# Nanobody mutations at a DUF3067 interface

An isoleucine at the very end of the chain marks this site on the DUF3067 domain-containing protein from Prochlorococcus. The site also includes a strand and helical surfaces, which the nanobody meets mainly through CDR3.

Target: MKPLVVDEIIHYLIHRWGKKYDFRLFKRGKYLYFQMMWGFLGQESFPLNEVEYKKSIADKIEILNRCGYSDEVREWLKKVNSRPRLGRAVSLQLNINERMKEFLI

Starting nanobody: EVQLVESGGGLVQAGGFLRLSCELRGSRFSDFMYAWFRQAPGKEREFVAGMDWNKKYTEFVKGRFTISRDNAKSTVYLQMSSLKPEDTAIYFCARSNVQILSRSSEIFTYWGRGTQVTVSS

The two are predicted to dock like this:
């Protein structure tokens, strides 16, 4: 399973939509969600600079890689057909596997 | 550079209370998850309390400790009450870029140097 890398993610975002959208990684109910958010790097209200943005993505994909989600995330990125809009993130729902259970409270 | 600076540790009698502070410097404070960990001599670092952006949190020490934040001061707090000698440890503040509440230290990217709490009987 090939690990995700930050530059791969950013390349997909720029190629598809020309914007470096933010991401969230969180648990809700019995599922894990990886969400592409409507805020983006360089937007006036966006709280992160480029270094912080890249580190934020790196931390999320490190968890996804260590828990064995990298192929599922990569395939989802290829198949996403619409950009996020204000109040409407684009979400990947993931099943919580045994590796992920070790991180959760 | 991102810095977390803990303060408020010290020597306290059993049954007493302390409030630890963790100030974030060199970065925006909002939108991140913060946690307190502690490490006693010879022990592994352990989760104490955590707080995500929507202010949900988990206490490990049966309601004796409360995590909170003050966004205007870029500060996270740990209010400790009913302190016991087994609470003696170095207390560390940590920040994660991930929105998962976890007891695992691995998801936390930034760490303070820690503040010593010593509880005497």
């Amino acid at each position: 399973m090939k690990p995700l890398v930050v530059d791969e993610i950013i390349h997909y975002l720029i190629h598809r939509w020309g914007k470096k959208y933010d991401f969230r990684l969180f648990k809700r109910g019995k599922y894990l969600y990886f969400q592409m958010m409507w805020g983006f790097l360089g937007q006036e209200s966006f709280p992160l600079n480029e270094v912080e943005y890249k580190k934020s993505i790196a931390d999320k994909i490190e968890i996804l890689n260590r828990c064995g989600y990298s192929d599922e995330v990569r395939e989802w990125l290829k198949k996403v057909n619409s950009r996020p809009r204000l109040g409407r993130a684009v979400s990947l729902q993931l099943n919580i596997n045994e590796r992920m259970k070790e991180f959760l409270i | 550079e991102v810095q977390l600076v803990e303060s408020g540790g010290g020597l306290v009698q059993a049954g007493g209370f302390l409030r630890l502070s963790c100030e974030l410097r060199g970065s925006r404070f909002s939108d991140f998850m913060y946690a307190w960990f502690r490490q006693a001599p010879g022990k592994e670092r352990e989760f104490v309390a955590g707080m995500d952006w929507n202010k949900k949190y988990t206490e490990f020490v049966k309601g004796r400790f409360t995590i909170s934040r003050d966004n205007a001061k870029s500060t996270v707090y740990l209010q400790m009450s009913s302190l016991k000698p087994e609470d003696t440890a170095i207390y560390f503040c940590a920040r994660s870029n991930v929105q998962i509440l976890s007891r695992s230290s691995e998801i936390f990217t930034y760490w303070g140097r820690g503040t010593q709490v010593t509880v005497s009987s």

All structures and outcomes here are computed, so real binding may differ. Numbering is sequential along each chain. Each trial mutates the baseline, the best nanobody so far, and mutations carry forward only where stated.

## Trial 1: N97D/S104G

Predicted affinity falls sharply with N97D/S104G. Binder Asn97 hydrogen-bonds to target Asp59 in the baseline, and binder Ser104 touches target Phe103. The mutant cannot be placed reliably. Repulsion between the aspartates is plausible, but glycine may also loosen the loop.

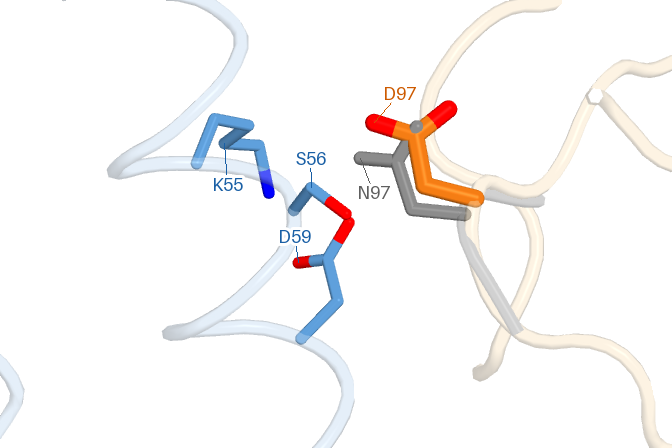
N97D, with the old side chain gray, the new one orange, and target Lys55, Ser56 and Asp59 blue. Only one of the repeated predictions is pictured each time, with dashes for its possible hydrogen bonds; the description keeps to bonds found in a majority of the models.

## Trial 2: S102D/E106L

S102D/E106L is predicted to be strongly deleterious. It replaces binder Ser102, which hydrogen-bonds to the target's Phe103 backbone, and binder Glu106, which forms a salt bridge with target Arg66. No dependable complex emerges, and either loss could be responsible.

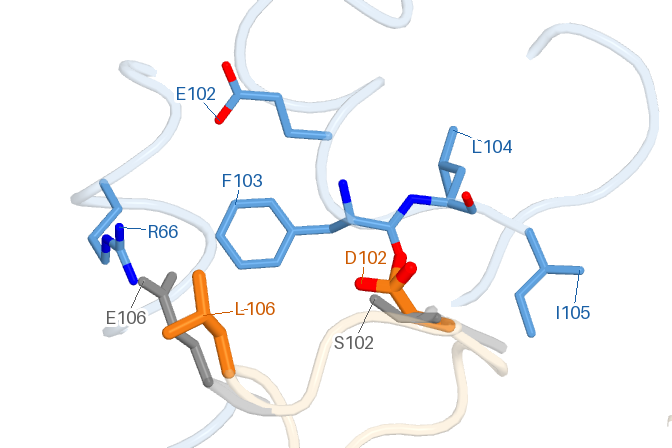
S102D/E106L near target Arg66 and Phe103.

## Trial 3: R28T/I107L

R28T/I107L is predicted to bind better and becomes the baseline. Binder Thr28 rests against target Pro47 as arginine did, and binder Leu107 keeps isoleucine's hydrophobic partners, target Ile63 and Phe103. These unchanged contacts do not explain the gain.

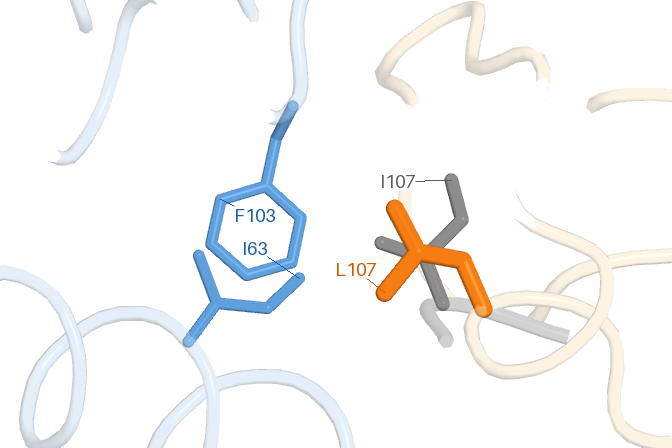
I107L with target Ile63 and Phe103.

## Trial 4: E106D/L107F

E106D/L107F is predicted to be neutral, so the baseline stands. The binder's shorter Asp106 still pairs with target Arg66, while its larger Phe107 adds target Met100 to the old contacts. Binder Leu101, however, loses its backbone hydrogen bond with target Ile105, so gains and losses may cancel.

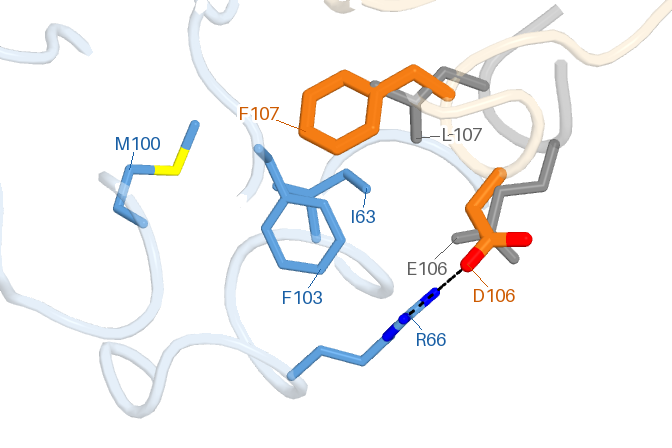
E106D/L107F among target Ile63, Arg66, Met100 and Phe103.

## Trial 5: V98L/T109S

With V98L/T109S, predicted affinity rises, and both mutations carry forward. Like valine, binder Leu98 touches target Leu25, Asp59, Lys60 and Ile63. Binder Ser109 gives up threonine's contact with target Lys55 but keeps the hydrogen bond to Asp59. Leucine may fill the space better, though neither mutation is tested alone.

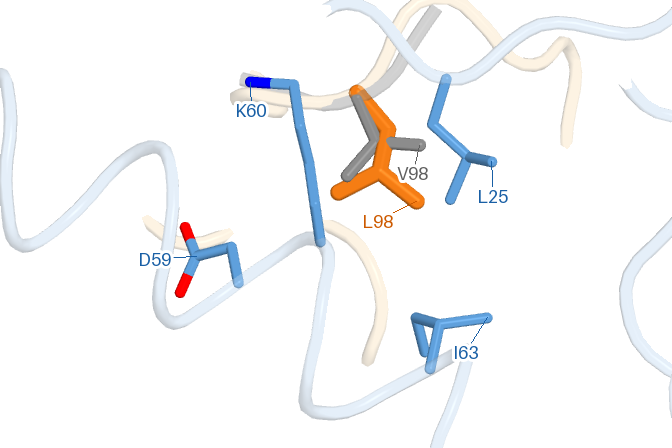
V98L with target Leu25, Asp59, Lys60 and Ile63.

## Trial 6: L98Y/Y110D

The L98Y/Y110D mutant is much less likely to bind, by the model. In the baseline, binder Leu98 sits between the target's strand and helix, while binder Tyr110 only grazes target Lys55. The mutant's placement is uncertain. Tyrosine may be too bulky for Leu98's space, or the new aspartate may unsettle CDR3.

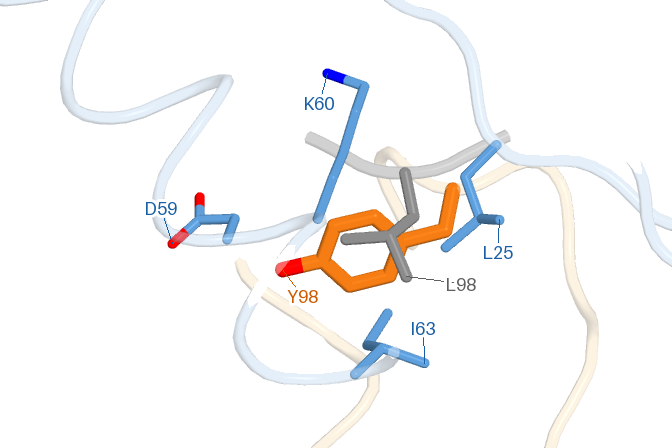
L98Y among target Leu25, Asp59, Lys60 and Ile63.

## Trial 7: I100F

I100F is predicted to strengthen binding and joins the baseline. Binder Ile100 touches target Leu25 and Phe26; phenylalanine keeps Leu25 and trades Phe26 for target Ile63, Met100 and Leu104. The larger ring probably spans this hydrophobic patch more fully. Elsewhere, binder Phe47 and Trp53 gain contact with target Ile105 and Phe26, respectively.

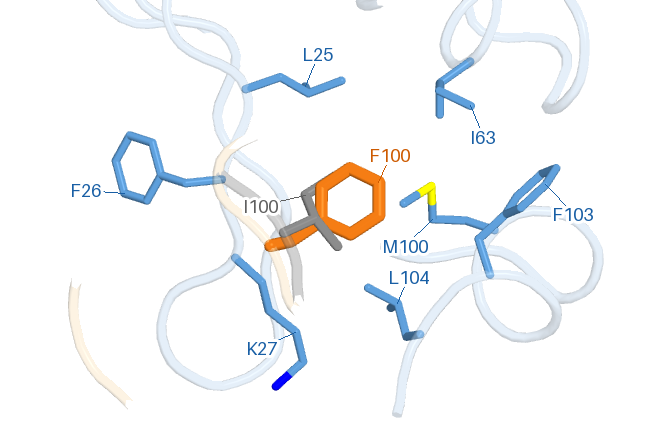
I100F with target Leu25, Phe26, Ile63, Met100 and Leu104.

## Trial 8: Q99E/S104H

Q99E/S104H is predicted to bind worse. Binder Glu99 forms a salt bridge with target Arg24 but lacks glutamine's side-chain hydrogen bond to the target's Leu25 backbone, and binder Asp31 loses its own bridge to Arg24. Binder His104 engages target Phe103 and the Glu102 backbone more closely than serine, apparently without making up the difference.

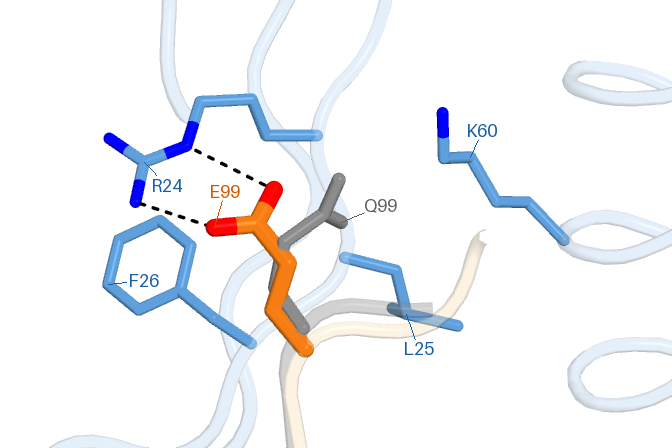
Q99E beside target Arg24, Leu25 and Phe26.

## Trial 9: F100V/S109N

F100V/S109N is predicted to weaken binding greatly. Binder Val100 touches target Leu25, Phe26 and Leu104 but no longer reaches Ile63 or Met100. Binder Asn109 preserves the hydrogen bond to target Asp59, making the lost ring the likelier, though unproven, cause.

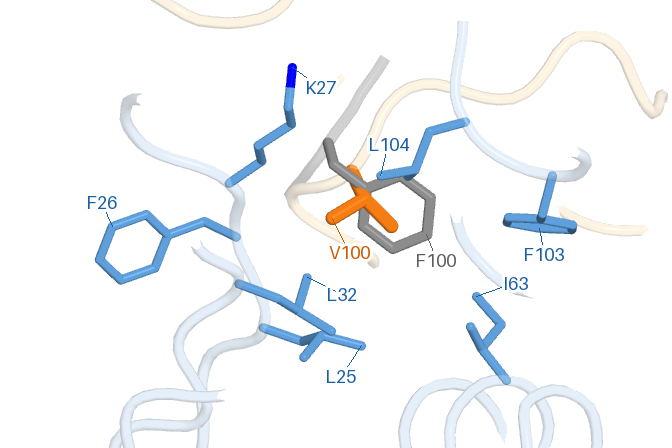
F100V with target Leu25, Phe26, Ile63 and Leu104.

## Trial 10: T58A/Q99E

Predicted affinity falls steeply with T58A/Q99E. Binder position 58 has no consistent target partner before or after. Binder Glu99 again pairs with target Arg24 in place of binder Asp31, and glutamine's side-chain hydrogen bond disappears. This trial cannot separate the mutations' effects.

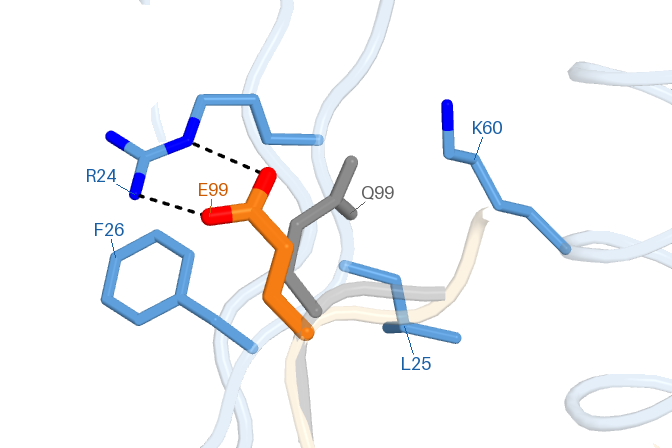
Q99E near target Arg24, Leu25, Phe26 and Lys60.

## Trial 11: W53S

W53S leaves predicted affinity about level and is not kept. Binder Trp53, in CDR2, leans on target Phe26, whereas serine makes no lasting contact. That aromatic contact therefore seems to contribute little.

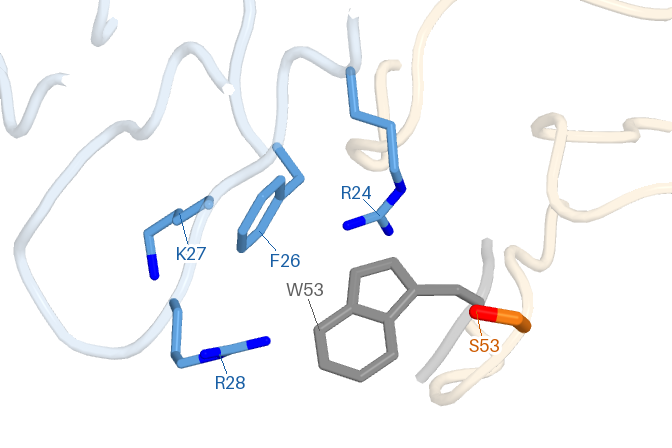
W53S with target Arg24, Phe26, Lys27 and Arg28.

## Trial 12: S27R/L101W

By the model, S27R/L101W makes the nanobody far less likely to bind. Binder Ser27 only brushes target Glu52, and arginine finds no stable partner. Binder Trp101 still touches target Ile105 but loses leucine's backbone hydrogen bond to it, and binder Phe47 and Tyr57 lose contact with Ile105. The bulky indole may dislodge the target's terminus.

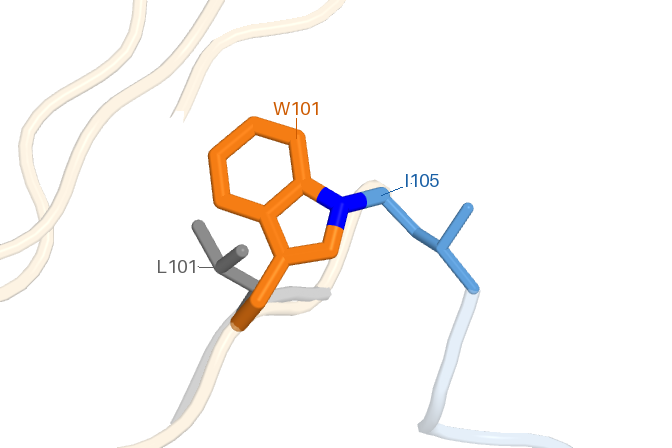
L101W beside target Ile105.

## Trial 13: Q99E

Q99E alone is predicted to be highly deleterious. Backbone pairing with target Leu25 survives, but glutamate cannot donate the hydrogen bond that glutamine's amide can. The new salt bridge to target Arg24 merely replaces binder Asp31's, and binder Asn97 loses its backbone hydrogen bond to target Lys60. Glutamine thus appears to suit this strand better than an opposite charge does. The smaller decline in trial 8 suggests that S104H partly compensates.

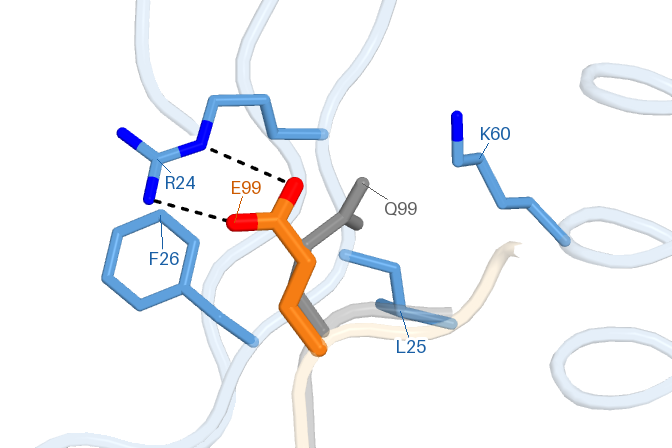
Q99E with target Arg24, Leu25, Phe26 and Lys60.

## Trial 14: D31L/Y57M

D31L/Y57M is predicted to weaken binding. Binder Leu31 exchanges aspartate's salt bridge to target Arg24 for a glancing contact with target Pro47. Binder Met57 lacks tyrosine's contact with target Ile105, although binder Thr58 now touches it. Either loss could account for the decline.

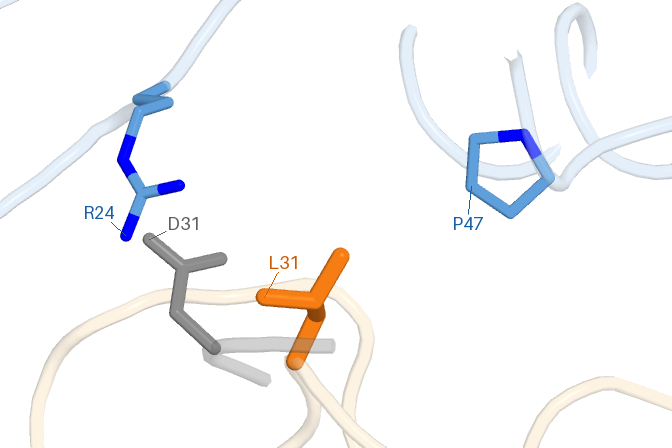
D31L with target Arg24 and Pro47.

## Trial 15: T58A

Predicted affinity falls with T58A alone. Neither side chain consistently touches the target, yet binder Tyr57 loses its contact with target Ile105, and binder Leu101 its backbone hydrogen bond there. Threonine may help indirectly by supporting the shape of CDR2.

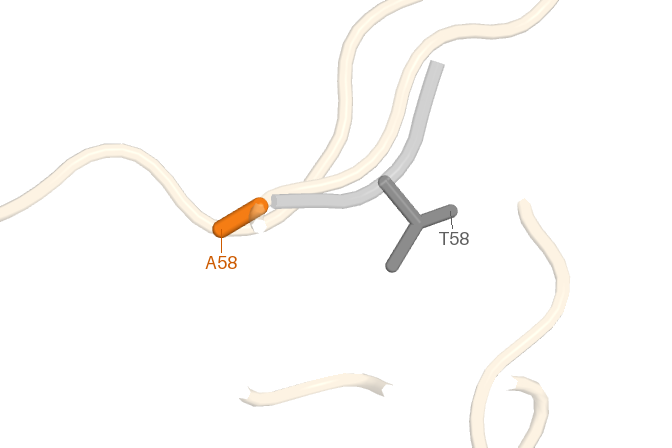
T58A, with the old binder laid onto the new pose and no target residue close enough to draw.

## Trial 16: F32Y/L107E

F32Y/L107E is predicted to bind far worse. Binder Tyr32 loses phenylalanine's faint contacts with target Leu48 and Ser56. Binder Glu107 leaves target Ile63 and takes over target Arg66 from binder Glu106. Trading hydrophobic packing for a salt bridge the binder already had is probably costly, though F32Y may contribute.

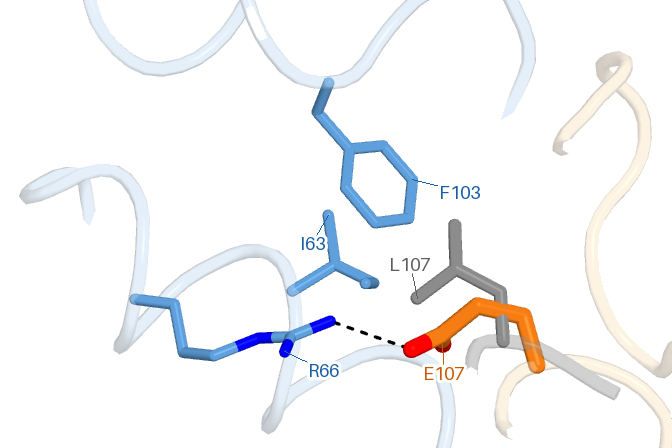
L107E among target Ile63, Arg66 and Phe103.

## Trial 17: N97L

N97L brings a large fall in predicted affinity. Binder Leu97 lies against target Lys55 and Ser56 and keeps its backbone hydrogen bond to target Lys60, but cannot reproduce asparagine's bond to target Asp59. That carboxylate appears to need a hydrogen-bond donor, which would also fit the N97D/S104G result.

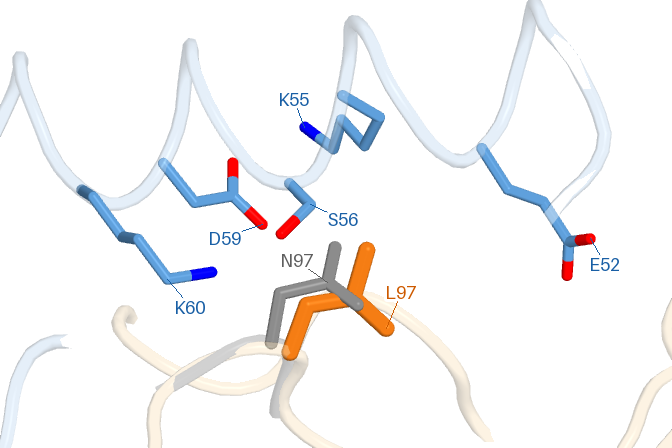
N97L near target Lys55, Ser56, Asp59 and Lys60.

## Final design: R28T/V98L/I100F/I107L/T109S

The best design is the baseline reached in trial 7, which is predicted to bind far better than the starting nanobody, with a confidently modelled interface.

Final nanobody: EVQLVESGGGLVQAGGFLRLSCELRGSTFSDFMYAWFRQAPGKEREFVAGMDWNKKYTEFVKGRFTISRDNAKSTVYLQMSSLKPEDTAIYFCARSNLQFLSRSSELFSYWGRGTQVTVSS

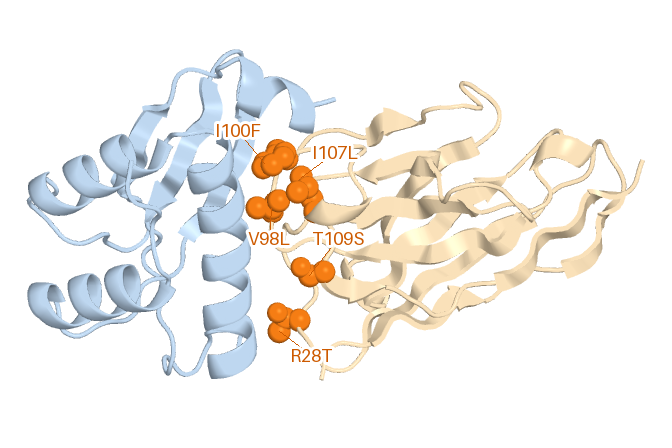
The final complex, with the target pale blue, the binder pale orange and side chains that differ from the start as orange spheres.

## What the target wants from a binder

The predictions favor a CDR3 that covers the hydrophobic surface around target Leu25, Ile63, Met100, Phe103 and Leu104. The binder's aromatic Phe100 has the clearest support. Its Leu98 and Leu107 each come from a favorable pair of mutations, and phenylalanine also seems tolerated at 107.

Around this core, they favor amides that can donate hydrogen bonds: binder Asn97 for target Asp59, and binder Gln99 for the target's Leu25 backbone. Paired mutations give weaker support to acids at binder positions 31 and 106, facing target Arg24 and Arg66, and to binder Ser102. Target Ile105 appears best held by binder Leu101 and Tyr57, with indirect help from binder Thr58, while binder Trp53 looks dispensable.

In the binder, the predictions argue against Leu97, Glu99 and Ala58 and, less certainly, against shrinking position 100, charging position 107 or putting large rings at 98 or 101. They also disfavor new salt bridges that only displace existing ones at the cost of a hydrogen bond or hydrophobic contact.